The target is a SET domain-containing protein from the Parcubacteria group.

Target sequence: MQKAKQDILKNLENTYCRIRTSKINGVGVFAIKDIPKGINPFNKAKAQGWQKFKISELRFLDKEVFKMVEAFFTIQKDNTIYIPKGGLNEMNISYIMNDSFKPNVKMAKDEVNFITLRKINKGEELTVSYETYLEK

Starting binder sequence: SDFRSVIIESEEDGWLYKVSVDADDDDEEIAEAIADVVEEILSGEDPAAIVAELFAQLVELMANSDGEDSVSVTVDGITATLINN

Predicted complex (target, then binder):
Amino acid sequence: MQKAKQDILKNLENTYCRIRTSKINGVGVFAIKDIPKGINPFNKAKAQGWQKFKISELRFLDKEVFKMVEAFFTIQKDNTIYIPKGGLNEMNISYIMNDSFKPNVKMAKDEVNFITLRKINKGEELTVSYETYLEK
Amino acid sequence: SDFRSVIIESEEDGWLYKVSVDADDDDEEIAEAIADVVEEILSGEDPAAIVAELFAQLVELMANSDGEDSVSVTVDGITATLINN
Repeated sequence: MQKAKQDILKNLENTYCRIRTSKINGVGVFAIKDIPKGINPFNKAKAQGWQKFKISELRFLDKEVFKMVEAFFTIQKDNTIYIPKGGLNEMNISYIMNDSFKPNVKMAKDEVNFITLRKINKGEELTVSYETYLEK
Repeated sequence: SDFRSVIIESEEDGWLYKVSVDADDDDEEIAEAIADVVEEILSGEDPAAIVAELFAQLVELMANSDGEDSVSVTVDGITATLINN
């Protein structure tokens, strides 16, 4: 009980980012304090589960739900898609990061965590390269 | 980046789990993370034998594969991959 509250407070103290209106596009993710190079600026996942779907299994969904699924989750080469157990309602703010040809964040090899490519100063927008998701 | 991840995948059930571990986490912490995921995949069946085998093989592969980004083993349709990030 006391430990559970302390764990929550630690997570809150490790908050580096917030959302704001972006000059790049729509809404973006911004540093609220200096962020060191080489760390995950978002909560490190302890355990997250996904299920694998064929795209055809999702055709019955509402059109707007399906569009969001396609926009936020990556379709694999075999026309399958991994959907997180929490669905769209449990997405974190890292999904809101805008694209940049000179990003300051990359996705880790595990395809869950992110890694800052350099020190990010307070007030800077965090960005990723969408090319790393698409793999040319 | 000084952290590692364990990916647990069950081909029959289609579950994919990703678990972050710190670079200096010990074997017990890694084994515990794997056990929690395997127990969920098995729907409450005892994961101990599968976890022990997965972990033993992962440790052996890591010891023999210095410098690789990842190593992977499969036991009873459950695949565990240890990734250096």

All structures and outcomes here are computed predictions, not laboratory measurements.

## Candidate 1

Three substitutions in the binder's second strand, Trp15 to Phe, Tyr17 to Val and Ser20 to Asp, are together predicted to impair binding. In the starting design, Trp15 and Tyr17 cover the target stretch from Gln48 to Gln51, while Ser20 hydrogen-bonds to target Asn113. Smaller side chains may cover that stretch less well, although the variant cannot be placed reliably on the target. The starting design remains the parent sequence, the one on which further changes are made.

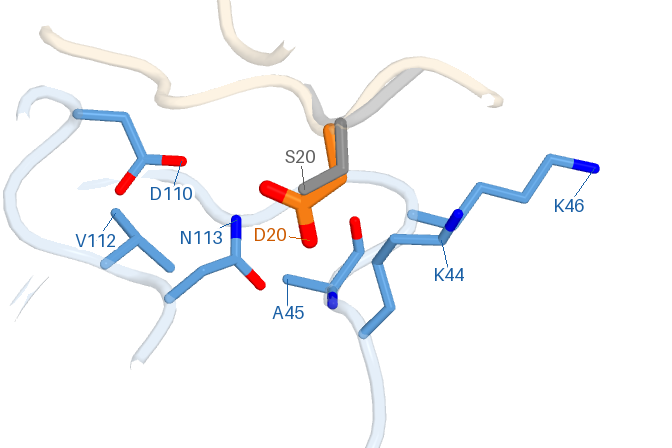
Ser20 to Asp is overlaid on the earlier pose, with the old side chain gray, the new one orange and target residues, including Lys44 and Asn113, blue. Only one of the repeated predictions is pictured each time, with dashes for its possible hydrogen bonds; only those that persist from model to model count as bonds in the text.

## Candidate 2

With Ser5 to Tyr, Asn84 to Asp and Asn85 to Thr, the binder underperforms in silico. In the parent sequence, Ser5 in the first strand hydrogen-bonds to target Asp110, and the terminal Asn85 to the backbone of target Lys109 and Asp110. Binder Asn84 only grazes the target. The new contacts are uncertain, but disturbing those hydrogen bonds is a plausible cost.

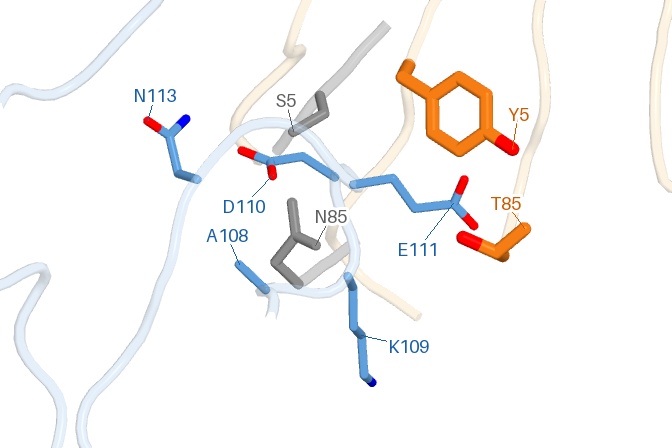
Ser5 to Tyr and Asn85 to Thr appear beside target Ala108, Lys109 and Asp110.

## Candidate 3

Combining Leu16 to Met, Lys18 to Pro and Met62 to Lys gives a poorer predicted binder. Leu16 and Lys18, in the second strand, pair their backbones with target Trp50 and Gln48 respectively, whereas Met62, in the second helix, has no consistent target partner. No dependable complex emerges, so the responsible change cannot be identified.

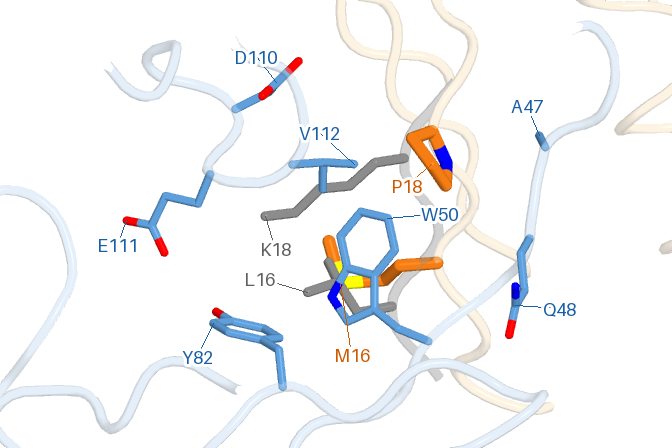
Lys18 to Pro and Leu16 to Met are shown with target Gln48, Trp50 and Tyr82.

## Candidate 4

The set Phe3 to Asn, Ser5 to Thr and Trp15 to Ile is predicted to be deleterious. The binder's loop residue Phe3 rests against target Asn113 and Ile115, and Trp15 spans target Gly49, Trp50, Gln51 and Lys85. The variant's position is unresolved, but removing both aromatic side chains probably sacrifices useful packing surface.

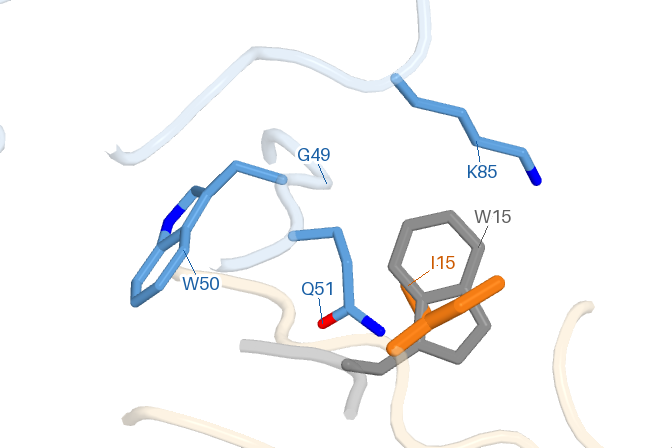
Trp15 to Ile is shown against target Gly49, Trp50, Gln51 and Lys85.

## Candidate 5

After Ser5 to Ile, Ser20 to Glu and Glu40 to Arg, predicted binding is weaker. Isoleucine cannot reproduce the hydrogen bond from Ser5 to target Asp110, and arginine reverses the charge of a first-helix residue that forms a salt bridge with target Lys85. Either could matter, though there is no trustworthy model of the new interface.

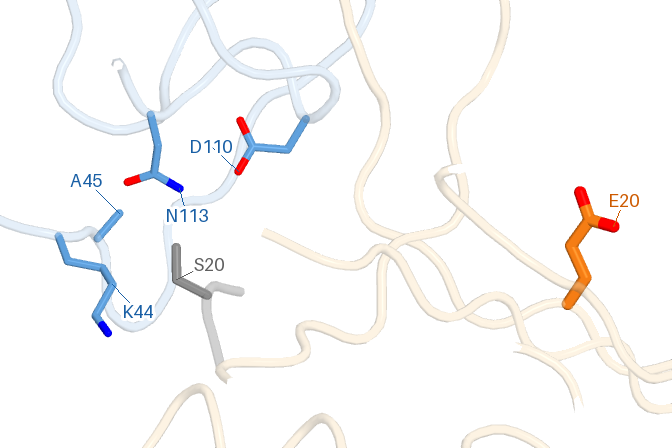
Ser20 to Glu is superimposed on the earlier pose near target Lys44, Asp110 and Asn113.

## Candidate 6

The pair Tyr17 to His and Asp22 to Tyr is predicted to be neutral. His17 only brushes target Gln48 and Gly49, against which the tyrosine lies. In a binder loop, Tyr22 replaces a salt bridge to target Lys44 with packing, and the bridge between binder Lys18 and target Glu111 also disappears. These salt bridges seem dispensable, unless the new packing offsets their loss. The parent sequence is kept.

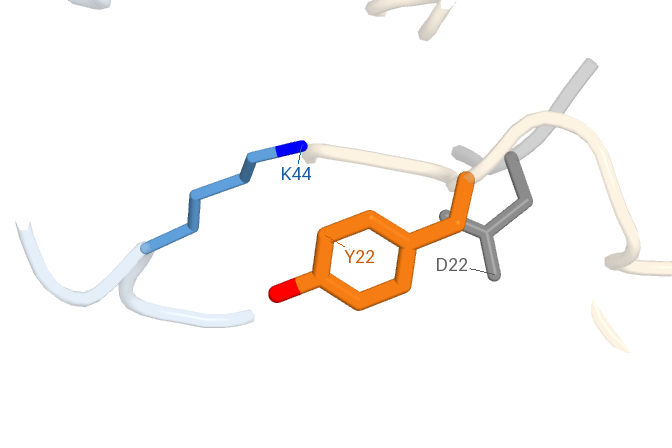
Asp22 to Tyr is shown next to target Lys44.

## Candidate 7

A binder carrying Tyr17 to Lys, Ser20 to Gln and Asn85 to Ser underperforms in silico. It gives up the ring lying on target Gln48 and Gly49, and alters the reach of two side chains that hydrogen-bond to the target. Polarity alone may not preserve such bonds, but the modelled complex is too uncertain to tell.

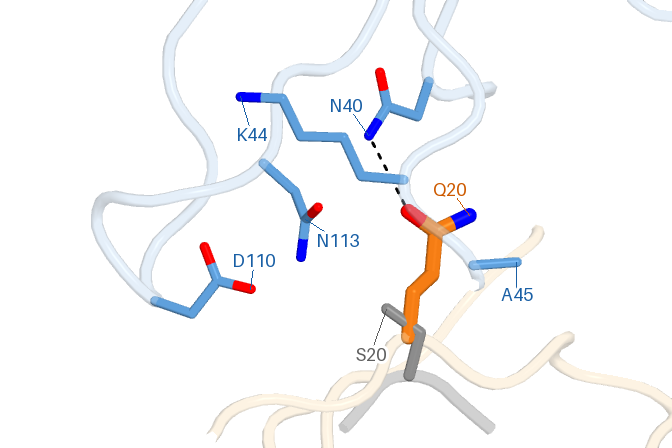
Ser20 to Gln appears among target Asn40, Lys44 and Asn113.

## Candidate 8

Changing Asp13 to Ser and Lys18 to Pro is predicted to impair binding. In the parent sequence, the loop residue Asp13 has a backbone hydrogen bond with target Gln51, while Lys18 pairs with target Gln48 and reaches target Trp50, Asp110, Glu111 and Val112. Proline has neither a backbone NH nor a charge, and in this sequence nothing may compensate. Its own contacts cannot be assigned.

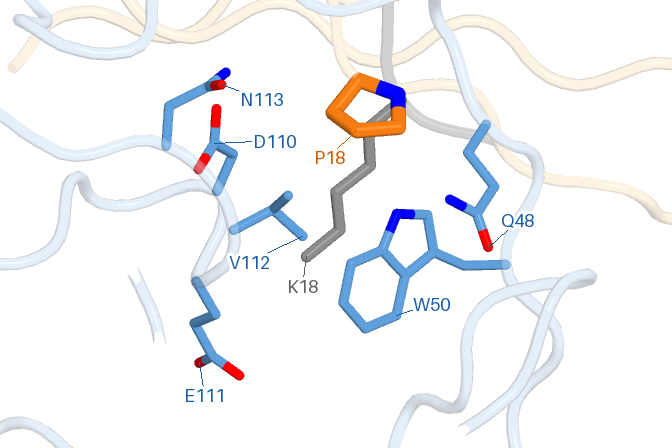
Lys18 to Pro is shown with target Gln48, Trp50 and Glu111.

## Candidate 9

With Phe3 to Tyr and Ser20 to Asn, predicted binding is essentially unchanged. Tyr3 retains the packing against target Asn113 and Ile115, reaches target Asn40 and hydrogen-bonds to the backbone of target Phe114. Asn20 bonds to target Asn43 and Lys46 instead of Asn113. Salt bridges to target Glu111 and Lys44 are lost elsewhere, so gains and losses may balance. Neither substitution is carried forward.

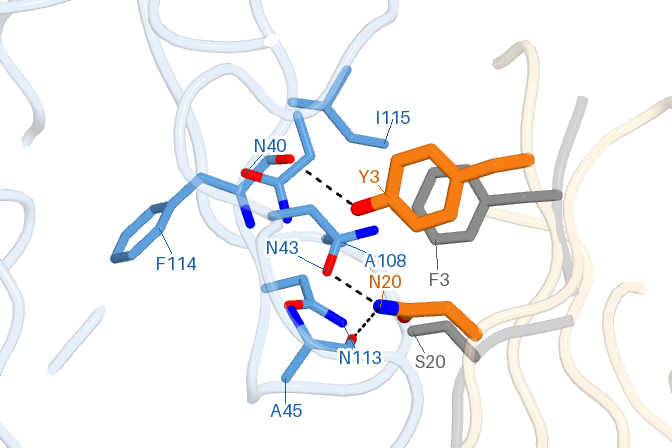
Phe3 to Tyr and Ser20 to Asn appear with target Asn43, Asn113, Phe114 and Ile115.

## Candidate 10

Pairing Lys18 to Pro with Ser20 to Ala yields a poorer predicted binder. The second strand loses both the charge that meets target Glu111 and the hydroxyl beside target Asn113. Uncompensated loss of polar contacts is one possible reading, since no convincing bound arrangement is found.

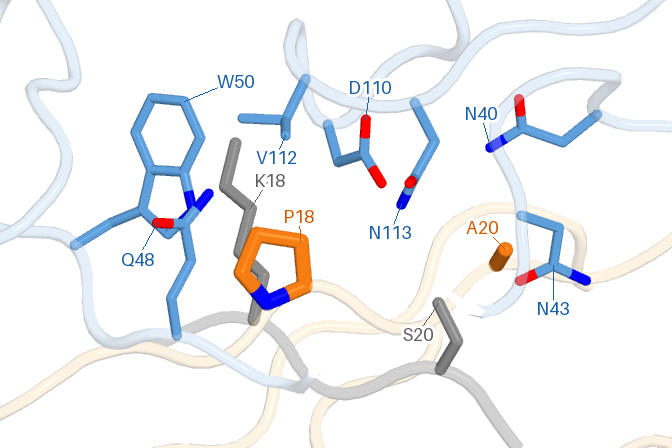
Lys18 to Pro and Ser20 to Ala are shown near target Gln48, Trp50 and Asn113.

## Candidate 11

Together, Glu9 to Lys, Lys18 to Pro and Ser20 to Lys are predicted to be deleterious. Glu9, in the first strand, makes no lasting contact with the target. Ser20 lies against target Lys44, so a lysine there might be repelled, adding to the loss of the Lys18 salt bridge. The variant's placement is too doubtful to confirm this.

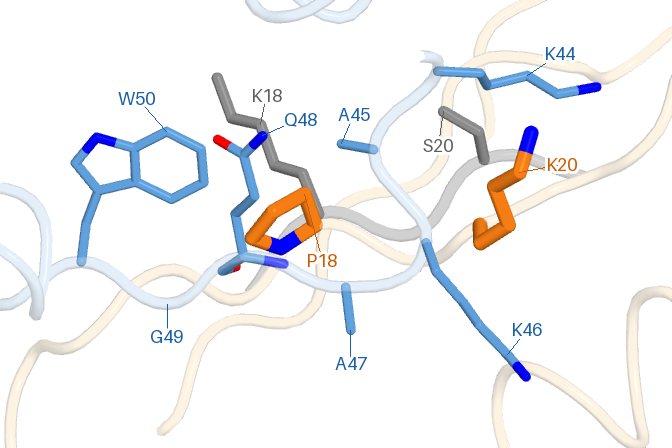
Lys18 to Pro and Ser20 to Lys are overlaid on the earlier pose along target Lys44 through Trp50.

## Candidate 12

With Asp2 to Asn and Asn85 to Gln, the binder outperforms the parent sequence in silico. Loop position 2 has no stable target contact before or after, and Gln85 merely skims target Lys109, giving up the asparagine's hydrogen bonds. Elsewhere, binder Ser20 gains backbone pairing and packing with target Lys46 and a hydrogen bond to target Asp110, while binder Phe3, Ser5 and Trp15 lose contacts. This mixed picture does not clearly explain the gain. The candidate becomes the parent sequence.

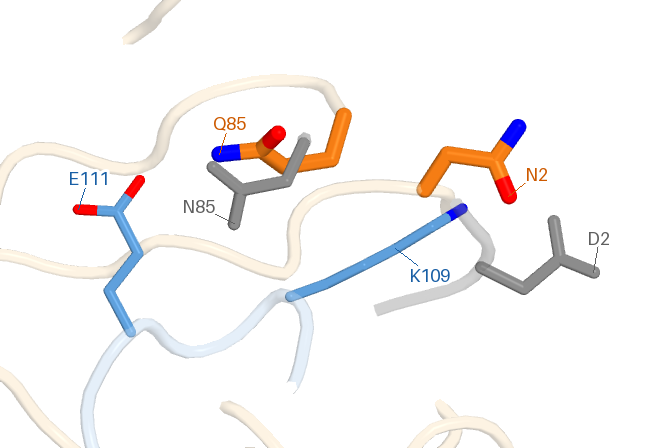
Asn85 to Gln and Asp2 to Asn are shown with target Lys109 and Glu111, the old binder overlaid on the new pose.

## Candidate 13

Introducing Ser5 to Ile and Lys18 to Arg weakens predicted binding. Arg18 reproduces the lysine's backbone pairing with target Gln48, packing against target Trp50 and salt bridge to target Glu111. Ile5 lies against target Lys109 and Asp110, where the serine makes little contact. The contacts offer no clear cause, though a hydrocarbon side chain may suit those charged neighbours poorly. Both substitutions are dropped.

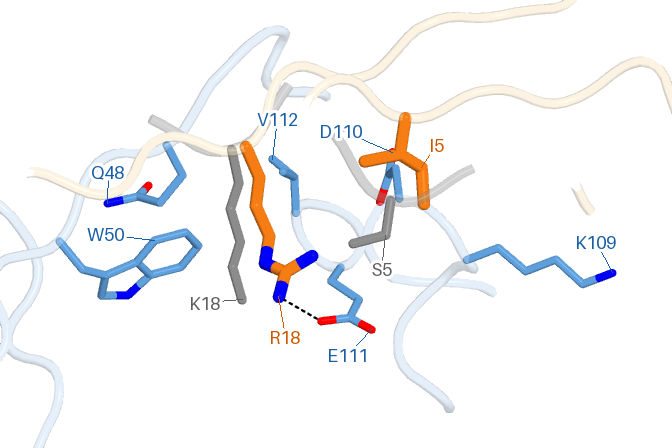
Lys18 to Arg and Ser5 to Ile appear with target Trp50, Lys109, Asp110 and Glu111.

## Candidate 14

The combination of Phe3 to Met, Leu16 to Tyr and Lys18 to Pro is predicted to improve binding greatly, and becomes the parent sequence. The binder shifts on the target. Whereas Phe3 has no settled contact in the preceding parent, Met3 pairs its backbone with target Gly38 and lays its flexible, nonpolar side chain against target Ile39 and Ile115. Tyr16 keeps the leucine's backbone pairing and packing with target Trp50, adds packing against target Tyr82, and hydrogen-bonds to the backbone of target Asp110.

Pro18 surrenders the lysine's bonds to target Gln48 and Glu111, but nestles against target Trp50, Asp110 and Val112, with a backbone hydrogen bond to target Asn113. Binder Ser5 and Ile7 engage target Asp110, while Ser20 releases target Lys46 and Asp110. Since every earlier candidate with Pro18 underperforms, proline probably depends on its new companions and the shifted pose. No single substitution can be credited.

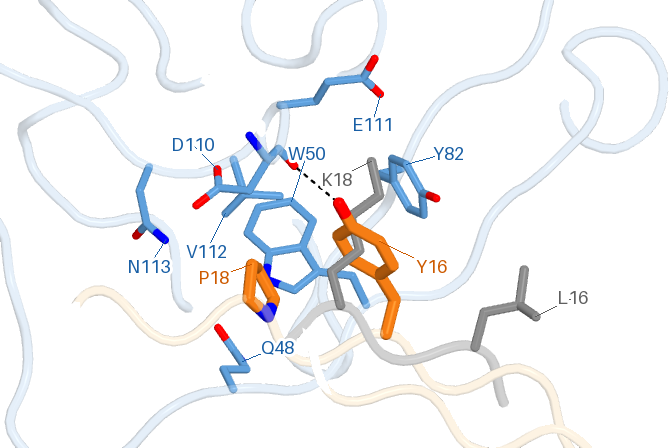
Lys18 to Pro and Leu16 to Tyr are shown with target Trp50, Tyr82, Asp110 and Val112.

## Candidate 15

After Tyr16 to Phe and Gln85 to Arg, predicted binding is far weaker. Phenylalanine lacks the hydroxyl that can bond to the backbone of target Asp110. Arginine brings a positive charge beside target Lys109, whose backbone Gln85 hydrogen-bonds. Either change could be costly, and no reliable complex is available to separate them.

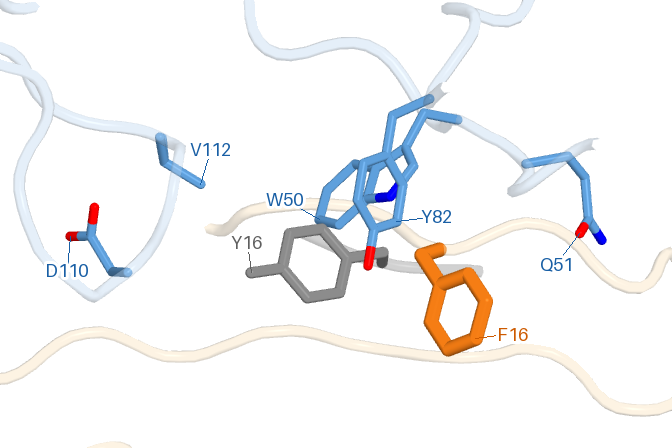
Tyr16 to Phe appears among target Trp50, Tyr82 and Asp110.

## Candidate 16

The pair Met3 to Gly and Asp69 to Glu is predicted to be strongly deleterious. Glycine removes the side chain covering target Ile39 and Ile115, and may loosen the loop that pairs with target Gly38. Glu69 keeps the charge but lengthens a loop residue salt-bridged to target Lys109. Losing methionine looks the more drastic change, although the new interface is undefined.

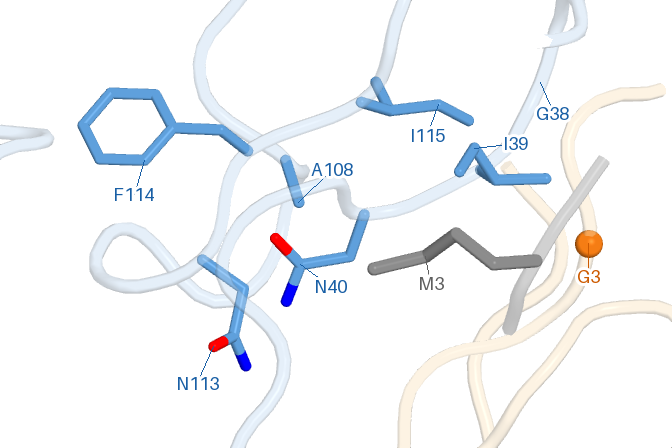
Met3 to Gly is superimposed on the earlier pose beside target Gly38, Ile39 and Ile115.

## Candidate 17

Combining Tyr16 to Ile, Ser20 to Asp and Gln85 to Asn makes a much poorer predicted binder. Ile16 still meets target Trp50 and Tyr82 but loses the hydrogen bond to target Asp110. Asp20 trades target Asn40 and Asn43 for salt bridges with target Lys44 and Lys46, and Asn85 bonds to the backbone of target Lys109 and Asp110. The binder moves, and Met3 no longer pairs with target Gly38. The added salt bridges apparently cannot repay these losses, and the parent sequence stands.

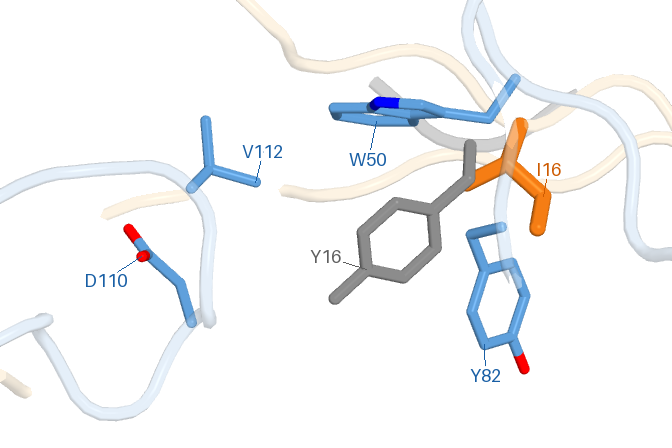
Tyr16 to Ile is shown with target Trp50, Tyr82, Asp110 and Val112.

## Candidate 18

Changing Asp25 to Ala and Gln85 to Asn gives a better predicted binder. Loop position 25 has no persistent target contact in either form. The shorter Asn85 keeps the hydrogen bond to the backbone of target Lys109 and the packing against target Ala108 and Ile115, while binder Ser20 loses some contact with target Asn40 and Asn43. The contacts do not account for the improvement. Both substitutions enter the parent sequence.

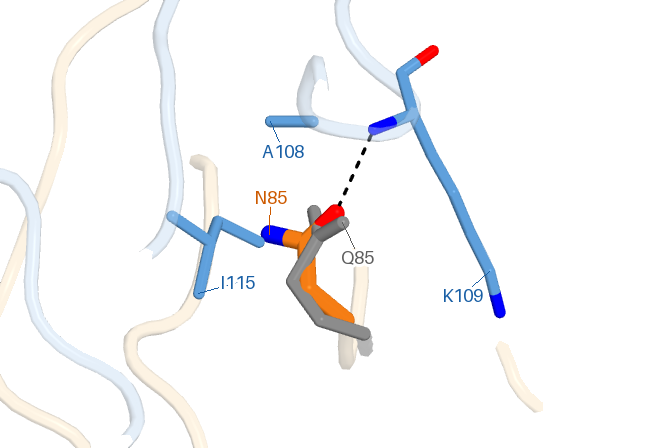
Gln85 to Asn appears beside target Ala108, Lys109 and Ile115.

## Candidate 19

With Asp13 to Gly and Asn85 to Thr, the binder underperforms severely in silico. Glycine may slacken the loop that hydrogen-bonds to target Gln51, and the branched threonine may fail to reach the backbone of target Lys109. Both ideas are tentative, because the variant has no credible placement. Neither substitution is kept.

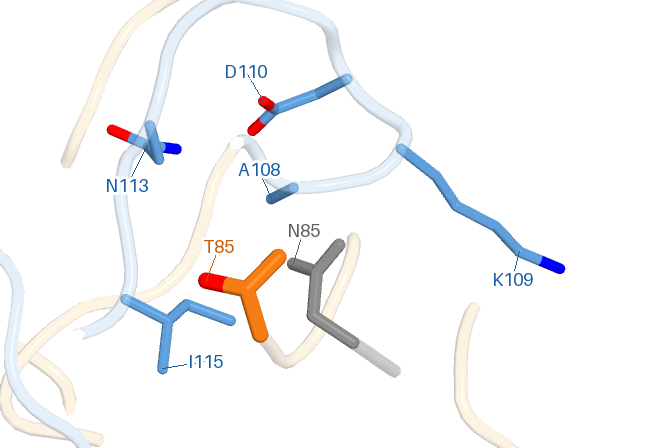
Asn85 to Thr is shown near target Ala108, Lys109 and Ile115.

## What the target favors

Candidate 18 is the best design overall, with a confidently modelled interface and far stronger predicted binding than the start. It carries Asp2 to Asn, Phe3 to Met, Leu16 to Tyr, Lys18 to Pro and Asp25 to Ala, with position 85 restored to asparagine.

Final binder sequence: SNMRSVIIESEEDGWYYPVSVDADADDEEIAEAIADVVEEILSGEDPAAIVAELFAQLVELMANSDGEDSVSVTVDGITATLINN

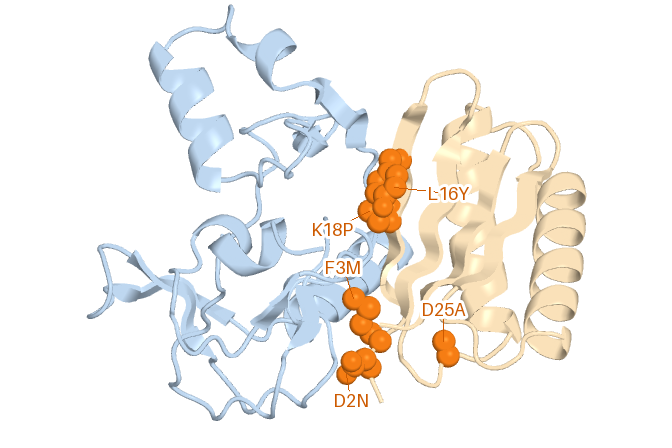
The final complex shows the target in pale blue and the binder in pale orange, with side chains that differ from the start as orange spheres.

Because every candidate changes several residues, preferences at single positions are inferences. The predictions favor an interface built on the binder's second strand, with the broad aromatic rings of Trp15 and Tyr17 covering target Ala47 through Gln51. Position 16 appears best served by tyrosine, which offers a ring to target Trp50 and Tyr82 and a hydroxyl to the backbone of target Asp110. The compact Pro18 fits against target Trp50 and Val112, but is favored only in the company of Met3 and Tyr16.

Around this strand, the predictions favor a nonpolar side chain at binder position 3 for target Ile39 and Ile115, a small hydroxyl at position 5 for target Asp110, and an amide at position 85 for the backbone of target Lys109. Binder Asp13 and Asp69 are retained for their contacts with target Gln51 and Lys109, and position 20 suits a small, uncharged polar residue.

Predicted binding is weaker in candidates that shrink Trp15, strip the hydroxyl from Tyr16, enlarge Ser5, charge position 20 or put glycine at positions 3 or 13. Overall, the predictions favor close packing and hydrogen bonds to this target's backbone over additional salt bridges.